The target is the bacterial transcriptional repressor SdpR: MVNYEKQARIFKVLSVDTRIRMLELLKGGPLCVNALSKRLGITPSAVSQNLRILRDADLVVADKQGYFVHYGINRQTMTELRSLANGVFSMPNLL

The starting design is a 69-residue minibinder: MRFLRRLRSADDPAGRFMLFLLRSFARRARREGPRGRRRVLRHARRVFRLFLSDVEEAIAALEELIRER

Here is the predicted structure of the unmutated complex.
Amino acid sequence: MVNYEKQARIFKVLSVDTRIRMLELLKGGPLCVNALSKRLGITPSAVSQNLRILRDADLVVADKQGYFVHYGINRQTMTELRSLANGVFSMPNLL
Amino acid sequence: MRFLRRLRSADDPAGRFMLFLLRSFARRARREGPRGRRRVLRHARRVFRLFLSDVEEAIAALEELIRER
């Protein structure tokens, strides 16, 4: 359920450029903190802080496998957001 | 602007969510002033690309909302 309060929280999270860049990278598949740090050119600590914020907003999921945690897009949340947001457009693939 | 008028008259979750997004970005653009507007629009475009099917219509609506104030 994506109620108004959750929608507002998600927008605040998405208002930060670094978090959008993280989500763009994660669309290609799960990545660990060090991989994100290298691709984004920011510290692992900054990556971890932003991932915590994204996870708390249900935008990413963590999968701990041994020593490394990999983060991926929360597909259910993204599907719900896409369905909600695109309802305002006369999309060719929607009625 | 027909898209903004449609959003404002709609009382459904999709319209409310879209208005919330647009108003939030417009408020940021006004706070940063004319010099920050381009940065806000670039960021909004990236956000819209994550989940919107018509990014350019959303951007046009955002630009109009910024101009109203």

The site is a largely helical surface with a nonpolar middle, formed by target Phe11, Leu14 and Ile20 together with Leu81, Leu84, Ala85, Val88 and Phe89. Target Ser15, Asp17, Glu24 and Asn86 offer polar partners. The binder meets this surface mainly with its second and third helices and the loop that follows. All structures and binding effects here are computed, not measured, and may be mistaken. Each variant is made from the parent, the best binder so far, and its mutations are carried forward only if it does better.

F17Y/L21F alters the binder's second helix, where Phe17 lies against target Gln7, Leu81, Leu84 and Ala85, and Leu21 against target Phe11. Against the parent, the variant loses on predicted affinity. Tyr17 reaches target Tyr4 and hydrogen-bonds to Gln7 but leaves Leu81, while Phe21 keeps the same partner. Either the hydroxyl or the added bulk may fit this mostly nonpolar patch poorly.

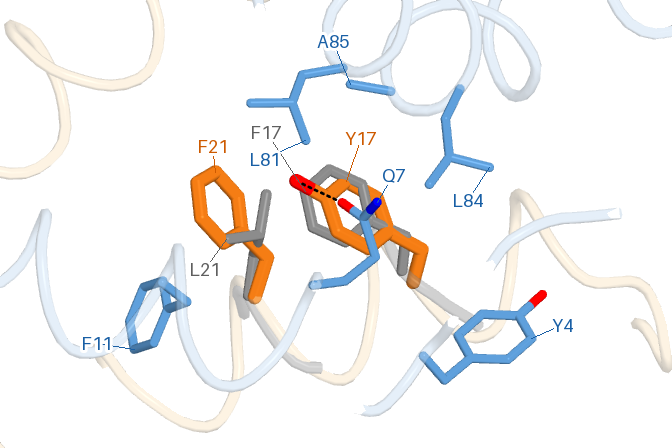
F17Y/L21F, with old side chains in gray, new ones in orange, and target residues including Gln7, Phe11 and Leu81 in blue. Only one of the repeated predictions is pictured each time, with dashes for its possible hydrogen bonds; the text goes by what most predictions agree on, which may be fewer bonds.

In G15S/F20G/S24H, binder Gly15 starts out grazing target Val88, Phe20 rests on target Ala8 and Phe11, and Ser24 touches the same phenylalanine. The computed effect is to strengthen binding, and this variant becomes the parent. His24 hydrogen-bonds to target Ser15 and the Phe11 backbone, whereas the other two new residues make little contact. The histidine's reach is a plausible cause, though the three effects cannot be separated.

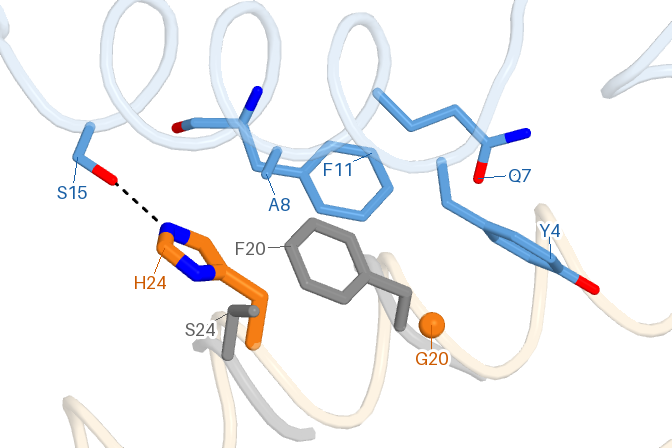
S24H and F20G beside target Ala8, Phe11 and Ser15.

L52E replaces a loop leucine that leans on target Phe89. Modelling suggests that it has little effect on recognition. Glu52 lies against target Arg82 instead, perhaps trading one contact for another of similar worth.

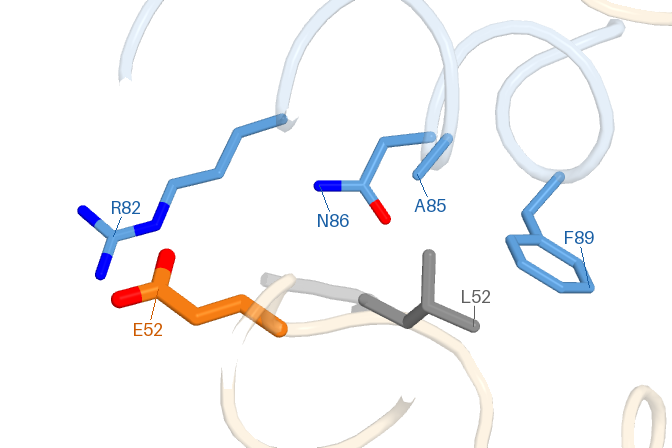
L52E with target Arg82, Ala85, Asn86 and Phe89.

F51L shrinks a residue at the end of the third helix, whose ring touches target Leu14, Met78, Arg82 and Ala85 and whose backbone hydrogen-bonds to Asn86. Predicted binding is improved, and the mutation is kept. Leu51 retains the backbone bond and settles on target Leu81, while binder His43 gains a bond to the backbone of target Asp17. The smaller side chain probably lets the helix seat better, despite having fewer partners.

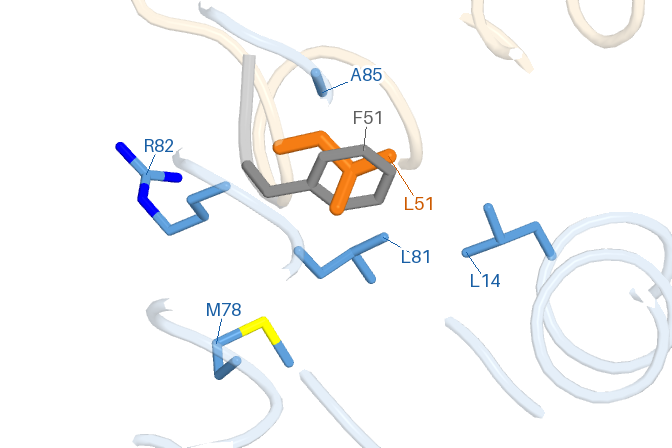
F51L among target Leu14, Met78, Leu81, Arg82 and Ala85.

S9R changes a first-helix serine that has no lasting contact with the target. Under this mutation, modelled binding is essentially unaffected. Arg9 finds no steady partner either, which is presumably why its charge matters little.

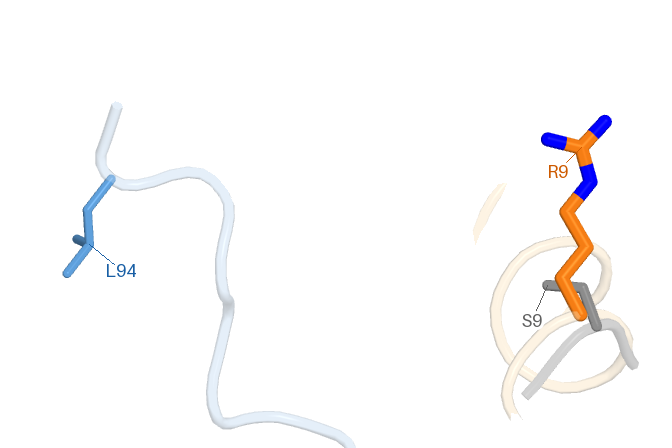
S9R shown with target Leu94.

H24R/L51F replaces the histidine lying on target Phe11 and Ser15 and the leucine lying on target Leu81. The variant is expected to lose to the parent on affinity. Arg24 keeps only the contact with target Phe11, and Phe51 returns to target Leu14, Arg82 and Ala85. Undoing F51L could explain the loss by itself, so the arginine's share is uncertain.

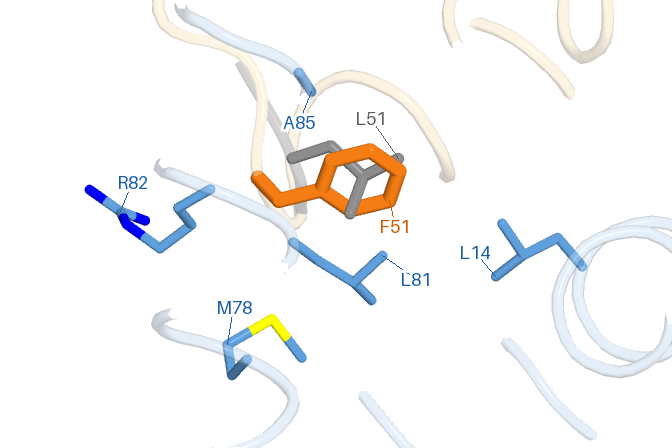
L51F with target Leu14, Leu81, Arg82 and Ala85.

L52E/S53V/V55A centres on the binder's loop. Leu52 now touches target Ala85 and Phe89, Ser53 hydrogen-bonds to target Asn86 through both backbone and side chain, and Val55 has no regular partner. Together the mutations are predicted to weaken binding. Glu52 forms a salt bridge with target Arg82 and a backbone bond to Asn86, Val53 covers target Ala85 and Phe89, and Ala55 stays out of contact. Binder Val47 also parts from target Leu14, so the new salt bridge may come at the expense of nonpolar packing.

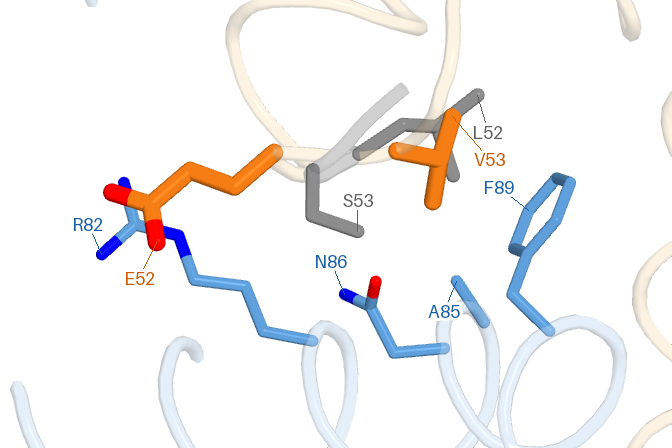
L52E and S53V beside target Arg82, Ala85, Asn86 and Phe89.

R16V/F25D removes an arginine that hydrogen-bonds to target Tyr4 and a phenylalanine that just brushes target Leu14. The model suggests that the pair hinders recognition. Val16 touches the tyrosine without bonding to it, and Asp25 makes no stable contact. The cost may lie in the lost bond, or in placing a carboxylate near nonpolar surface.

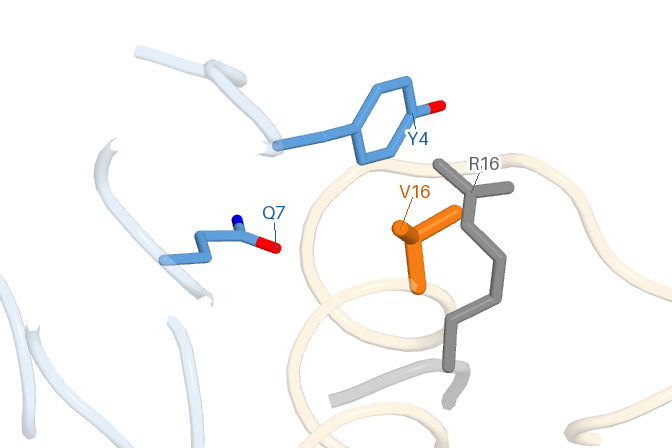
R16V with target Tyr4 and Gln7.

L52E recurs alone, now in a parent carrying F51L, where Leu52 touches target Ala85 as well as Phe89. Computed binding is impaired. Glu52 pairs with target Arg82, but binder Val47 leaves target Leu14 and binder Ser53 loses its backbone bond to target Asn86. Since the same mutation is neutral in the earlier parent, its cost seems to depend on how the neighbouring residues are seated.

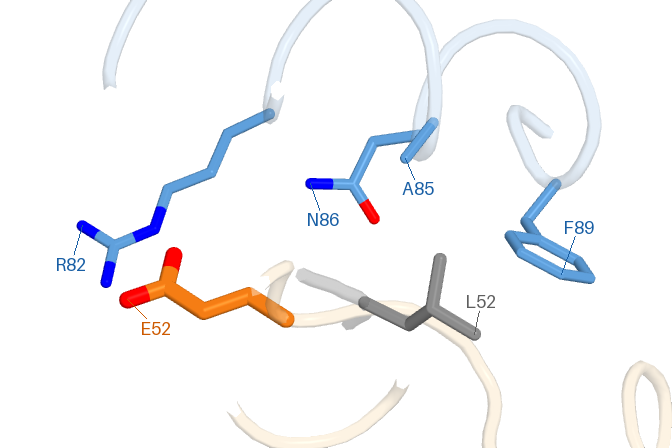
L52E near target Arg82, Ala85, Asn86 and Phe89.

V47D puts an acid in place of the third-helix valine that nestles against target Leu14 and Ile20. Under V47D, predicted binding is far worse. No reliable bound arrangement emerges, so new contacts cannot be described. Aspartate here would probably have to shed its water with no polar partner in return.

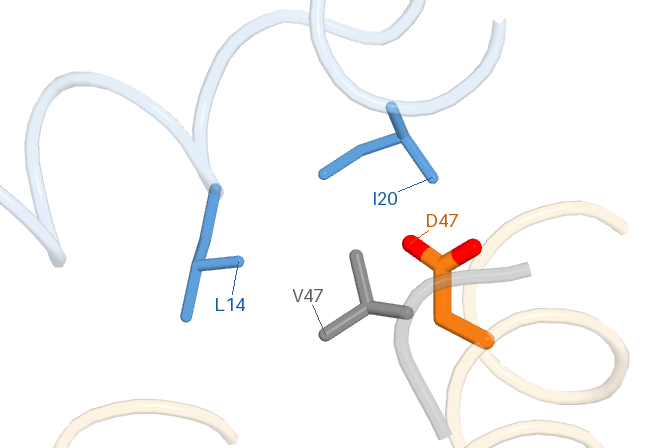
V47D laid onto the parent's pose, with target Leu14 and Ile20.

A14Q/R49T/L52I changes an alanine touching target Leu84 and Gly87, an arginine salt-bridged to target Glu24, and the leucine on target Ala85 and Phe89. The variant roughly ties with the parent on predicted affinity. Gln14 keeps the alanine's partners, Thr49 loses the bridge, and Ile52 holds only target Phe89. These positions appear tolerant, unless gains and losses cancel.

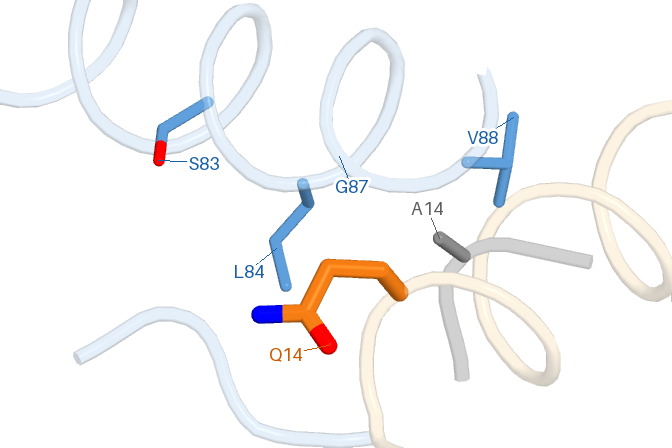
A14Q beside target Ser83, Leu84, Gly87 and Val88.

H43K replaces a histidine that lies along target Ser15, Val16 and Asp17 and hydrogen-bonds to the backbone of Leu14 and Asp17. Its modelled effect is to weaken binding. Lys43 bonds to the backbone of target Ser15, touches Ile20 and forms a salt bridge with Asp17, while binder Arg46 loses its own bridge to that aspartate. One ion pair thus seems merely to displace another, at the price of a compact ring that can both donate and accept hydrogen bonds.

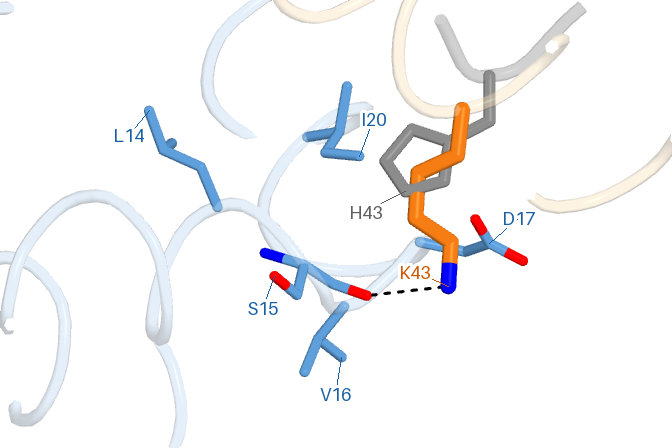
H43K with target Leu14, Ser15, Val16, Asp17 and Ile20.

S53V/E57F exchanges the serine bonded to target Asn86 and a fourth-helix glutamate resting on target Phe89. The model suggests that the pair enhances recognition, and both mutations pass into the parent. Val53 gives up the hydrogen bonds to sit against target Ala85, Asn86 and Phe89, and Phe57 also meets target Phe89. Farther away, binder Phe17 gains target Gln7, Ile10 and Leu14, while the first helix loosens its hold on target Val88. A more nonpolar enclosure for target Phe89 is the likely benefit, although neither mutation is tested alone.

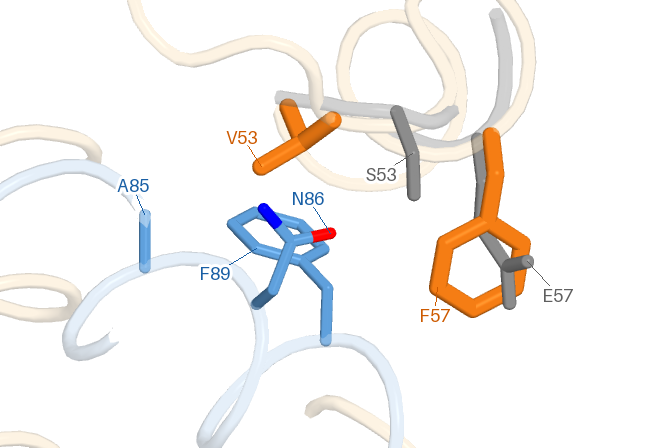
S53V/E57F with target Ala85, Asn86 and Phe89.

L7F enlarges a first-helix leucine that now only skims target Val88. Predicted binding is severely impaired. Phe7 reaches target Val88 and Phe89, while binder Phe3 loses its contact with that valine. Crowding is possible, but the contacts do not explain so large a loss.

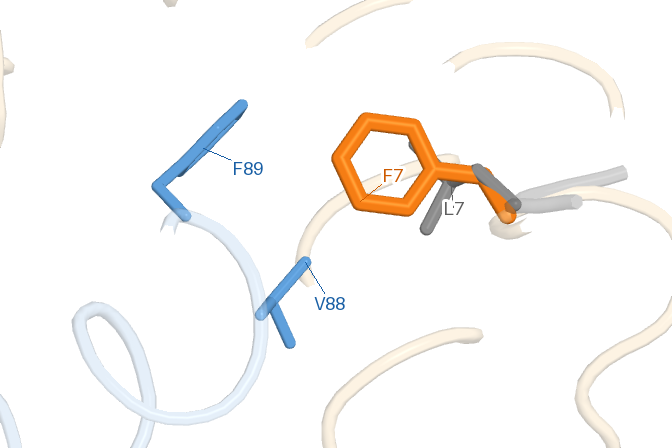
L7F beside target Val88 and Phe89.

L51R replaces the leucine now seated on target Leu81 and Ala85, its backbone bonded to Asn86. With this mutation, binding is expected to be much worse. The binder can no longer be placed on the target with confidence. A long, charged side chain probably cannot be accommodated in a nonpolar spot where even phenylalanine fares less well than leucine.

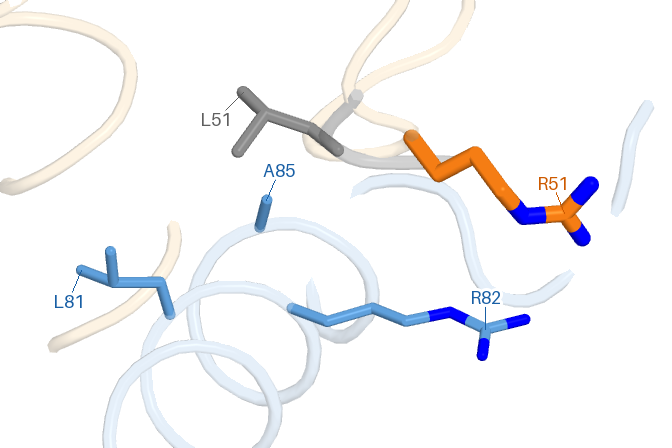
L51R with target Leu81, Arg82 and Ala85.

H43K/V53R changes both the histidine bonded to the backbone of target Leu14 and Asp17 and the valine on target Ala85, Asn86 and Phe89. Against the parent, the variant loses heavily on computed affinity. Lys43 bonds to the backbone of target Ser15, this time with no salt bridge. Arg53 makes hydrogen bonds to target Asn86 and the Phe89 backbone but leaves Ala85. H43K is unfavorable alone in the previous parent, and a charge beside target Phe89 may add to the penalty.

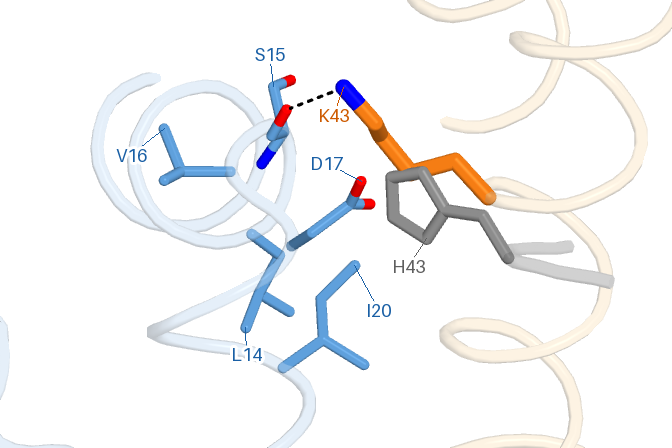
H43K among target Leu14, Ser15, Asp17 and Ile20.

L50F/A58M enlarges a leucine touching target Leu23 and Met78 and an alanine touching target Phe89. The predicted effect is to weaken binding. Both new residues keep those partners, and Phe50 adds target Lys27, but binder Phe17 loses target Gln7 and Phe11. The extra bulk may shift the binder enough to disturb its second helix.

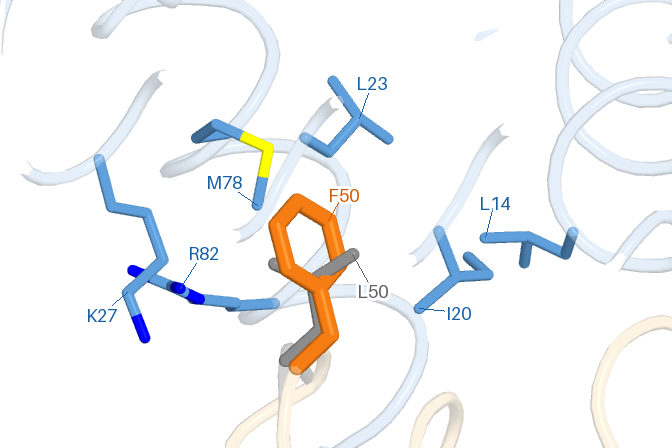
L50F with target residues including Leu23, Lys27, Met78 and Arg82.

The best design overall carries G15S/F20G/S24H/F51L/S53V/E57F and is predicted to bind far better than the starting one: MRFLRRLRSADDPASRFMLGLLRHFARRARREGPRGRRRVLRHARRVFRLLLVDVEFAIAALEELIRER

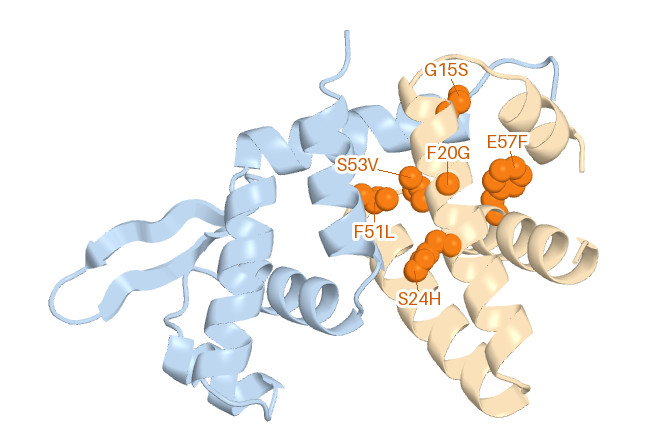
The final complex, with the target in pale blue, the binder in pale orange, and side chains that differ from the start as orange spheres.

The predictions favor a binder that meets SdpR's nonpolar middle with moderately sized aliphatic side chains: Val47 on target Leu14 and Ile20, Leu50 on target Leu23 and Met78, and Leu51 on target Leu81 and Ala85. They also favor nonpolar cover for the target's two phenylalanines at the site, with binder Phe17 and Leu21 on Phe11, and binder Phe3, Met18, Val53, Phe57 and Ala58 around Phe89. At the polar edge, the preferred arrangement has His43 bonded to the target backbone, His24 beside target Ser15, and Arg46 paired with target Asp17 and Glu24.

The changes to avoid, by the same predictions, are charge at binder positions 47 and 51, phenylalanine at 7 or 51, and lysine at 43. Glutamate at 52 is neutral at best, while arginine at 53 and added bulk at 50 and 58 are suspect, though seen only in combinations. On this surface, a new salt bridge or a longer list of contacts appears to be worth less than a side chain that fits without disturbing its neighbours.